# Designing a minibinder for a Demequina helix-turn-helix protein

The target is a sigma factor-like helix-turn-helix DNA-binding protein from a Demequina species.

Target sequence, possibly a single domain: MDGMRRHGGWDDALAGVVARRGELVGYASLLVGERWAAQDLVREAIIRTFSRPRAWHDAEVALVAVRGQIMARFVRARRGPMIARATSRLRGVDGEPPAGTATEGPASAITGALWMLDRRQRACVVLRDVDRKSTADIARTVGMGADAVARALDQADTVLAAELSRDLRGAP

Starting binder: MSEEELKWSLQVYTSIYRKLLAAAEEEGDEEEEELFSRESFKKDVLKRFGKGNEELIEKLLEEFYKNE

Predicted structure:
Amino acid sequence: MDGMRRHGGWDDALAGVVARRGELVGYASLLVGERWAAQDLVREAIIRTFSRPRAWHDAEVALVAVRGQIMARFVRARRGPMIARATSRLRGVDGEPPAGTATEGPASAITGALWMLDRRQRACVVLRDVDRKSTADIARTVGMGADAVARALDQADTVLAAELSRDLRGAP
Amino acid sequence: MSEEELKWSLQVYTSIYRKLLAAAEEEGDEEEEELFSRESFKKDVLKRFGKGNEELIEKLLEEFYKNE
């Protein structure tokens, strides 16, 4: 029994994924707003990926597999958006001007805009722009028809464009 | 799930948590240290596998961590 789960460099692949887990937390943070929630999602994804009996060729293949598990768990989760919404609200109460600061740089503005999307829209954007997935692959992953994916992406692109325009205006 | 499958799962989970905790400790990331701590691991394992298996899980975790 043990031989199947450890074939093909399991220990080396796991070590490589663990060493690069910061990249996975960054990915998960696009989907959920709170750092703790992102870390928990990554932990769950790593556990799920490496608990399966399969051979691992290298850490890069394993990272791609873990990223897939992160998205799969996000798509299936029923309560993830509540944490993201709360984080978005708390950001507005820190007492500093919210736009144009170093803490609000372009990466922060894009992440904030992603959190304005509903869960399906957010998943679609991340799958398209980060995972470089086709519309057919996105549709399969999120359980939507291809036309619905296209509409979700169009609406999401409108929201993202509006947030970028707001950031430009916010610079005195 | 059989006792053998549970033991196998716990060994794998323990190996994963150990690597995660060691990396968090090396980087000094206190949030990750808490997330990957033995306490968090035990809570997660009991939540995930614990129905009807709590005593066996406790025994196996004690055994696995005794060899650290």

Every structure and outcome here comes from computation, and no affinity has been measured.

1. What does E32M+F36S+D44E do for the starting design? The model rates the two about the same. The start has no reliable placement on the target. In the variant, binder Met32 rests against target Arg21 and Gln39, while binder Ser36 makes no consistent contact. Binder Glu44 lies near the target's own Glu44, and repulsion between them may offset any gain. The start remains the current lead.

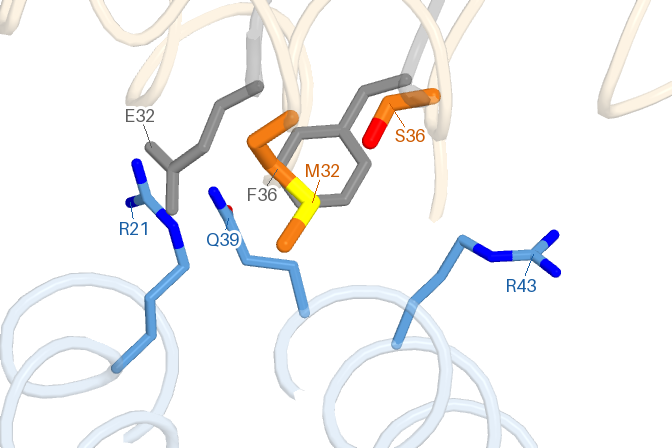
E32M+F36S with target Arg21, Gln39 and Arg43, showing old side chains in gray, new ones in orange and target residues in blue. These views use one predicted model apiece and draw its polar contacts as dashes; the text goes by what most predictions agree on, which may be fewer bonds.

2. How does Q11K, in the binder's first helix, fare? The modelled interface improves. The binder now settles into a defined position, although its new Lys11 has no regular partner on the target. A positive charge might suit this very acidic binder, but the contacts do not explain the gain. Q11K is carried forward in the current lead.

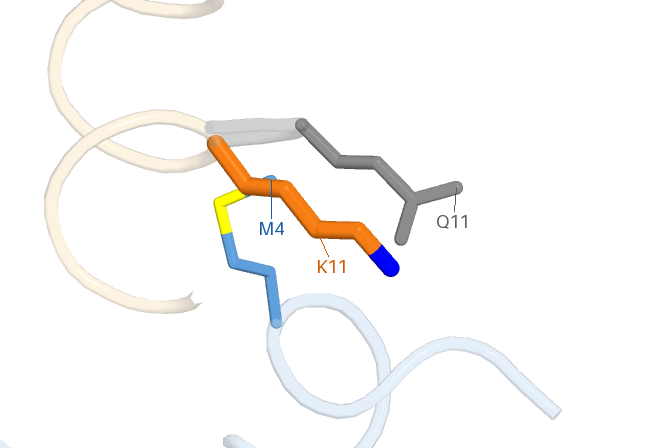
Q11K, shown with target Met4.

3. What happens with Y17E+A23W+D44K+R48Y? The design is less likely to bind, by the model, and loses its defined position. In the current lead, binder Tyr17 hydrogen-bonds to target Arg43 and lies against Ile47, while binder Arg48, in the third helix, forms a salt bridge with target Glu44. This round replaces both side chains and puts a bulky ring where binder Ala23 grazes target Val18 and Arg21. D44K could ease repulsion from target Glu44, but any benefit seems outweighed. None of these mutations is kept.

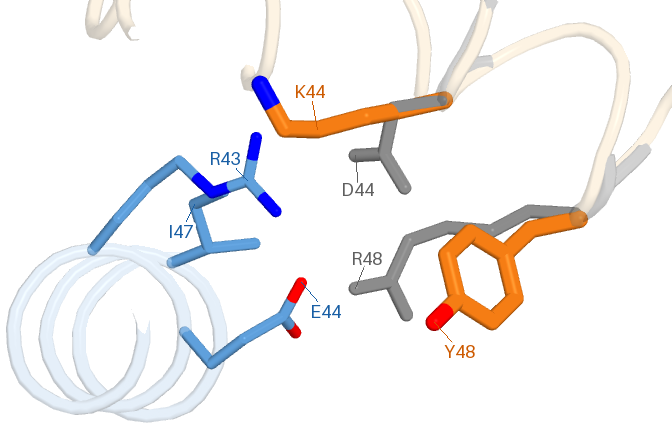
R48Y+D44K overlaid on the earlier design's pose, with target Arg43, Glu44 and Ile47.

4. What is the effect of E32L, in the second helix? The modelled interface deteriorates. Binder Glu32 forms a salt bridge with target Arg21, and with leucine there the model cannot place the binder reliably. Leucine is similar in size but uncharged, so this lone mutation suggests that the charge pairing matters. The current lead keeps Glu32.

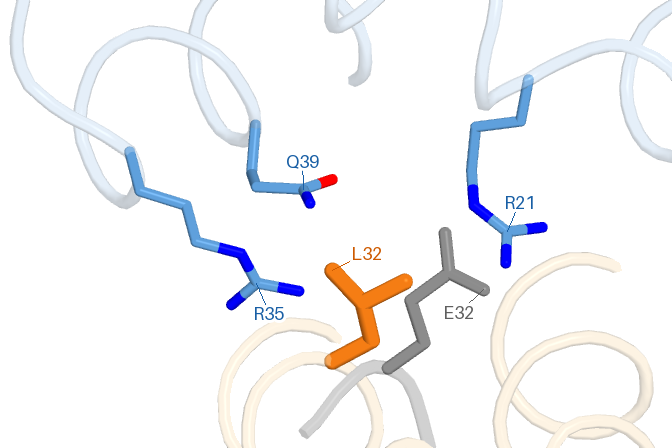
E32L, shown with target Arg21, Arg35 and Gln39.

5. Where does A23E+E27D+E31P+R48A take the design? By the model, it becomes far less likely to bind. In the current lead, binder Glu27, Glu31 and Arg48 pair with target Arg21, Arg35 and Glu44, respectively. The mutations shorten the first side chain and strip the charge from the others, and no dependable arrangement remains. Proline, which lacks a backbone amide hydrogen, may also disturb the second helix. The loss cannot be assigned to any one mutation, and the set is dropped.

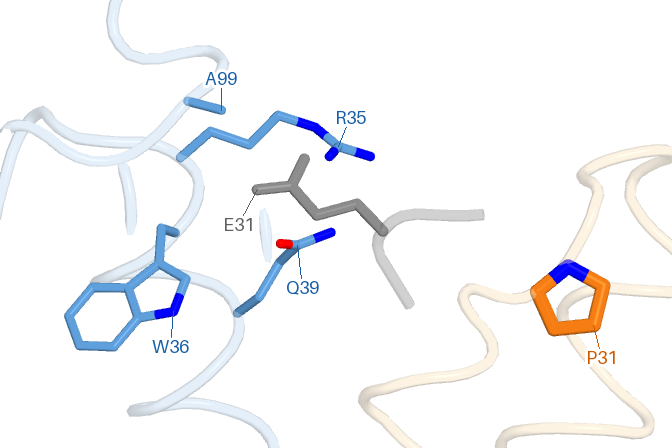
E31P overlaid on the earlier design's pose, with target Arg35, Trp36 and Gln39.

6. How does V12L+D29E+E31S+F36P compare with the current lead? The modelled interface deteriorates sharply, leaving the binder's position uncertain. Before the change, binder Val12 touches target Ser51, binder Phe36 leans on target Arg43, and both Asp29 in the binder's loop and nearby Glu31 pair with target Arg35. Proline removes the aromatic ring and is a poor fit within a helix, which makes F36P a plausible cause, though altering the acids may contribute too. The current lead stands.

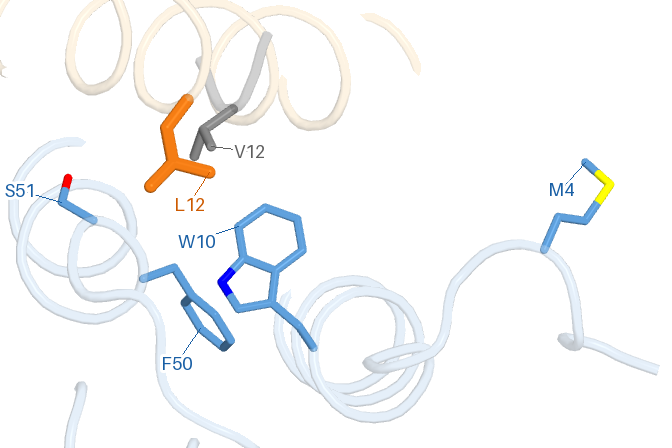
V12L, shown with target Met4, Trp10, Phe50 and Ser51.

7. What comes of W8I+D44H? Binding is much less likely, according to the model, which finds no convincing placement. Binder Trp8, in the first helix, lies against target Met4 in the current lead, and binder Asp44 sits close to the like-charged target Glu44. Removing that acid might look helpful, but target Arg43 is next door and could favor a negative charge. This round cannot separate the mutations, and neither is kept.

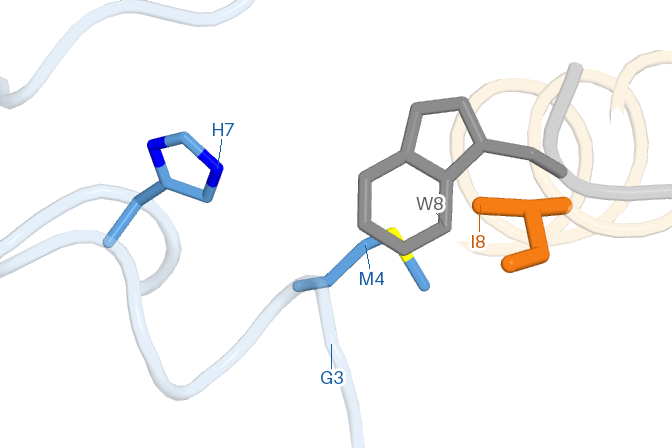
W8I overlaid on the earlier design's pose, with target Gly3, Met4 and His7.

8. What does K11L+V12Q+A24M+E32P bring? The modelled interface deteriorates, and the binder no longer docks in a clear way. Proline removes the salt bridge from binder Glu32 to target Arg21 and may strain the helix. The round also gives up binder Lys11, makes position 12 polar beside target Ser51, and enlarges binder Ala24, which only brushes target Arg21. Losing the acid would fit round 4, but any of these could contribute. All are discarded.

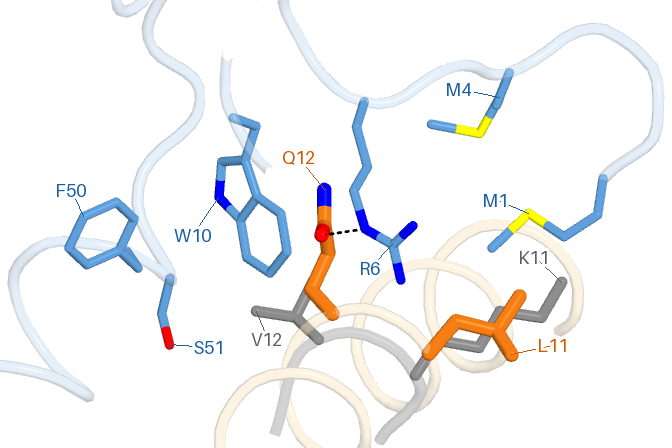
V12Q+K11L, shown with target residues including Arg6, Trp10, Phe50 and Ser51.

9. And K11V on its own? The model judges this design less likely to bind and cannot settle on its position. Binder Lys11 has no persistent target contact to lose, so the cause is probably indirect. Valine suits helices less well than lysine, and, like the glutamine and leucine also seen here, it carries no charge. Lys11 stays.

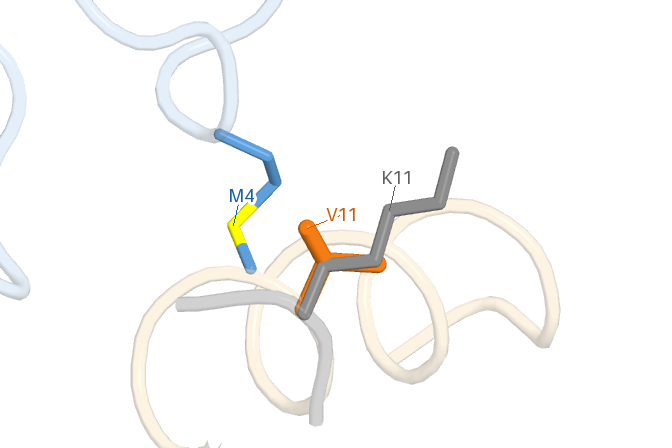
K11V, shown with target Met4.

10. How does the first helix take L20I+E27K? The modelled interface deteriorates greatly, with no trustworthy placement left. In the current lead, binder Leu20 nestles against target Val18, and binder Glu27 pairs with target Arg21. Lysine would turn that attraction into repulsion, while isoleucine branches closer to the backbone and may fit the hydrophobic surface differently. Either could be responsible, and both are left behind.

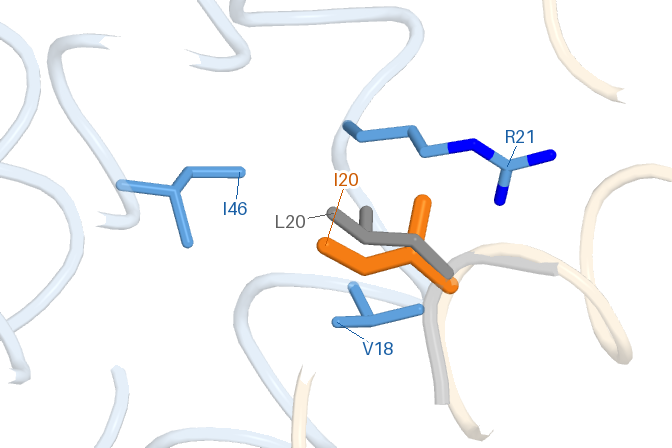
L20I overlaid on the earlier design's pose, with target Val18, Arg21 and Ile46.

11. What follows from W8K? The design is more likely to bind, by the model. The contact between binder Trp8 and target Met4 disappears, and Lys8 finds no lasting partner. Elsewhere, however, binder Leu35 comes to rest against target Asp40, hinting that the binder sits a little differently. The tryptophan appears dispensable, so losing its ring is unlikely to be the whole explanation for round 7. W8K joins the current lead.

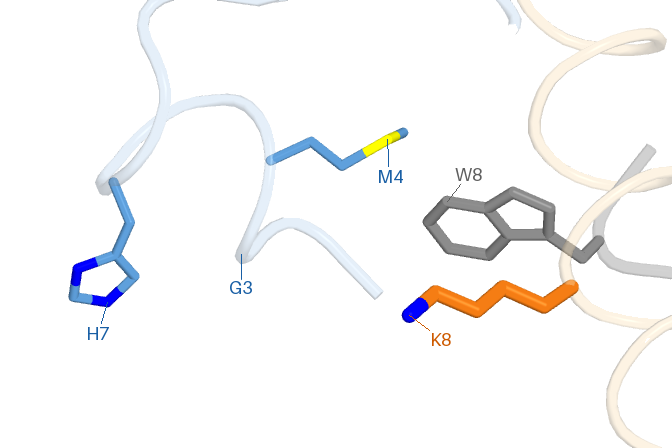
W8K, shown with target Gly3, Met4 and His7.

12. What does the model make of T14Y+E31I? The modelled interface improves by a wide margin. Binder Glu31 pairs with target Arg35 and touches Trp36, whereas Ile31 gives up the salt bridge and fits against target Arg35, Trp36 and Gln39. A hydrophobic side chain plausibly suits the tryptophan ring and the carbon stems of its neighbors. Binder Lys19 and Leu20 also gain contacts with target Val18 and Ile46, respectively, while binder Ile16 loses touch with target Leu14. Binder position 14 has no regular target contact before or after, so E31I is the likelier cause, though it is not tested alone. Both mutations go forward.

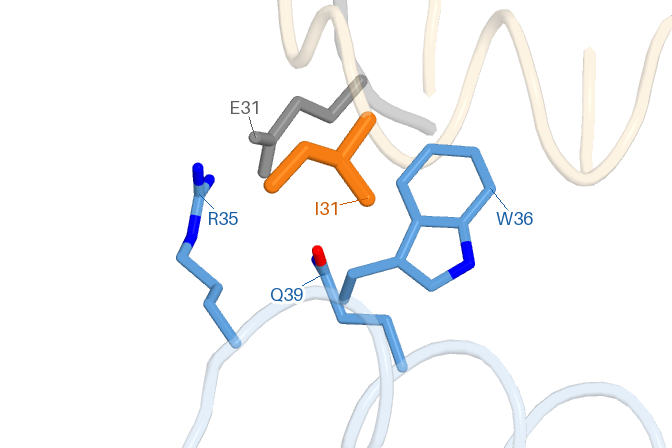
E31I, shown with target Arg35, Trp36 and Gln39.

13. How does V12I+E27D+E54K turn out? Binding becomes more likely in the model. Binder Val12 touches target Arg5 in the current lead, and the larger Ile12 lies against target Arg6 and Ser51 instead. Binder Asp27 preserves the salt bridge to target Arg21, which suggests that the shorter acid is tolerated despite its presence in round 5. Position 54, in the binder's fourth helix, has no consistent target partner in either form. The new packing may explain the gain, and the whole set enters the current lead.

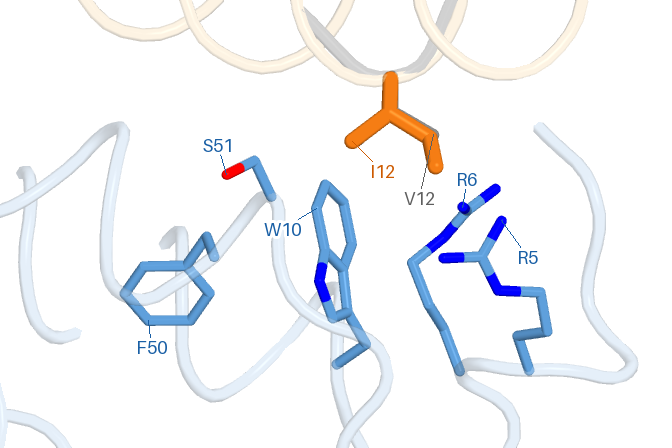
V12I, shown with target Arg5, Arg6, Trp10, Phe50 and Ser51.

14. What about V45L, in the third helix? The modelled interface deteriorates. Neither side chain holds a contact with the target, but in the variant binder Lys47 comes near target Arg73, another positive charge. Leucine may shift the helix enough to create that unfavorable approach, an example of how a mutation could act from outside the interface. Val45 is retained.

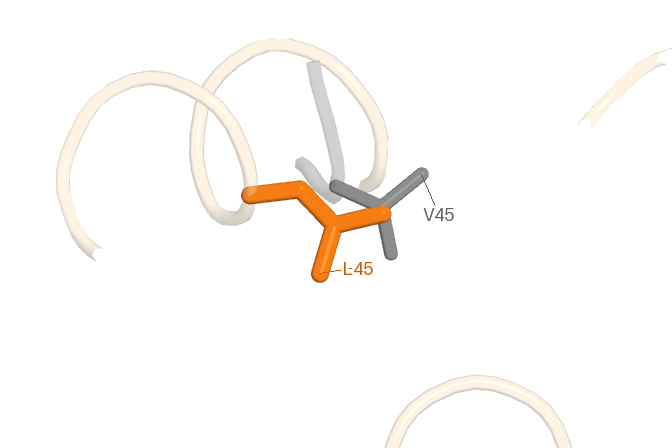
V45L, with no target residue near enough to be drawn.

15. What results from S9R+E26A+E32L? The design is far less likely to bind, by the model, and has no clear docking position. Binder Ser9 and Glu26 make no sustained target contact, whereas binder Glu32 both lies along target Arg21 and pairs with its charge. Since E32L is unfavorable alone in round 4, it is the main suspect, though the others may add to the loss. The current lead is unchanged.

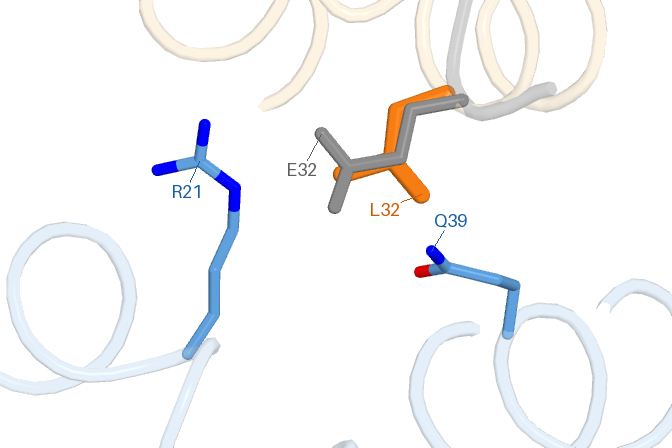
E32L, shown with target Arg21 and Gln39.

16. How does S9R+L21G+F36Y+F41L fare? The modelled interface improves. Binder Tyr36 rests on target Arg43 as phenylalanine does, keeping an aromatic ring beside the positive side chain. Binder positions 9, 21 and 41 have no regular target contact before or after. Elsewhere, binder Glu32 gains a backbone hydrogen bond with target Gln39 and binder Leu35 reaches target Arg43, while binder Lys19 parts from target Ala15. The second helix may be seated more snugly, but no single mutation can take the credit. All are carried forward.

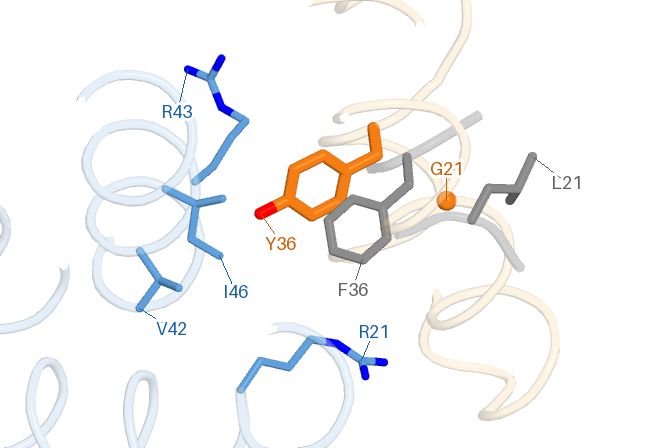
F36Y+L21G, shown with target Arg21, Val42, Arg43 and Ile46.

17. What does E34Q do in the second helix? The predicted likelihood of binding is essentially unchanged. Binder position 34 has no consistent target partner as either acid or amide. Binder Ile31 loses its contacts with target Arg35 and Gln39, and binder Glu32 loses its backbone hydrogen bond with that glutamine. The contacts do not explain why this costs so little. The mutation is not adopted.

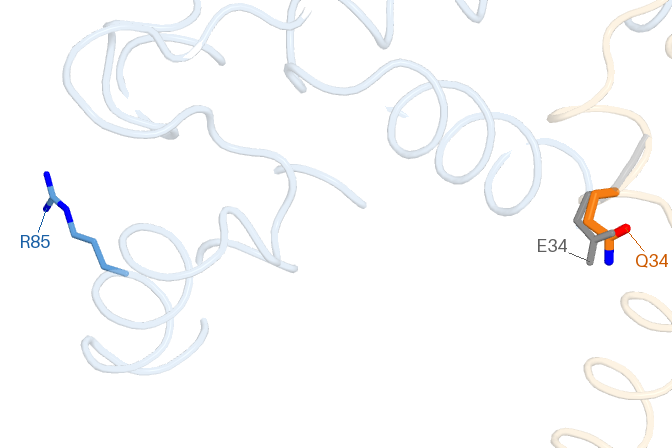
E34Q, shown with target Arg85.

The best design overall comes from round 16 and carries W8K+S9R+Q11K+V12I+T14Y+L21G+E27D+E31I+F36Y+F41L+E54K. By the model, it is far more likely to bind than the start, and its interface is predicted with confidence.

Final binder: MSEEELKKRLKIYYSIYRKLGAAAEEDGDEIEEELYSRESLKKDVLKRFGKGNKELIEKLLEEFYKNE

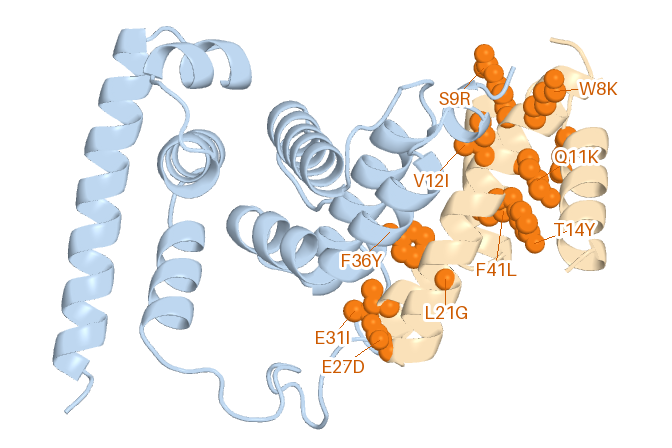
The whole final complex, with the target in pale blue, the binder in pale orange and side chains that differ from the start as orange spheres.

The predictions favor a first helix that lays aromatic and aliphatic side chains across the target's hydrophobic surface. Binder Tyr13 meets target Ile47 and Ser51, and binder Ile16 meets target Trp10, Ile47 and Phe50. Binder Tyr17 touches target Ile47 and hydrogen-bonds to Arg43, while binder Lys19 and Leu20 together cover target Leu14, Val18 and Ile46. None of these positions is varied alone, so their importance is inferred mainly from the modelled structure.

Around that patch, the predictions favor complementary charges: binder Asp27 and Glu32 for target Arg21, binder Asp29 for target Arg35, binder Asp44 for target Arg43, and binder Arg48 for target Glu44. Of these, Glu32 has the most direct support. In the second helix, they favor hydrophobic Ile31 and Leu35 against target Trp36 and Gln39, and an aromatic ring at binder position 36 against target Arg43.

The changes to avoid, by the model, are leucine in place of binder Glu32, valine in place of Lys11 and leucine in place of Val45, the last two despite having no regular target contact. Prolines in the second helix, a positive charge at position 27 and removal of Tyr17 or Arg48 also look unfavorable, though each is seen only alongside other mutations.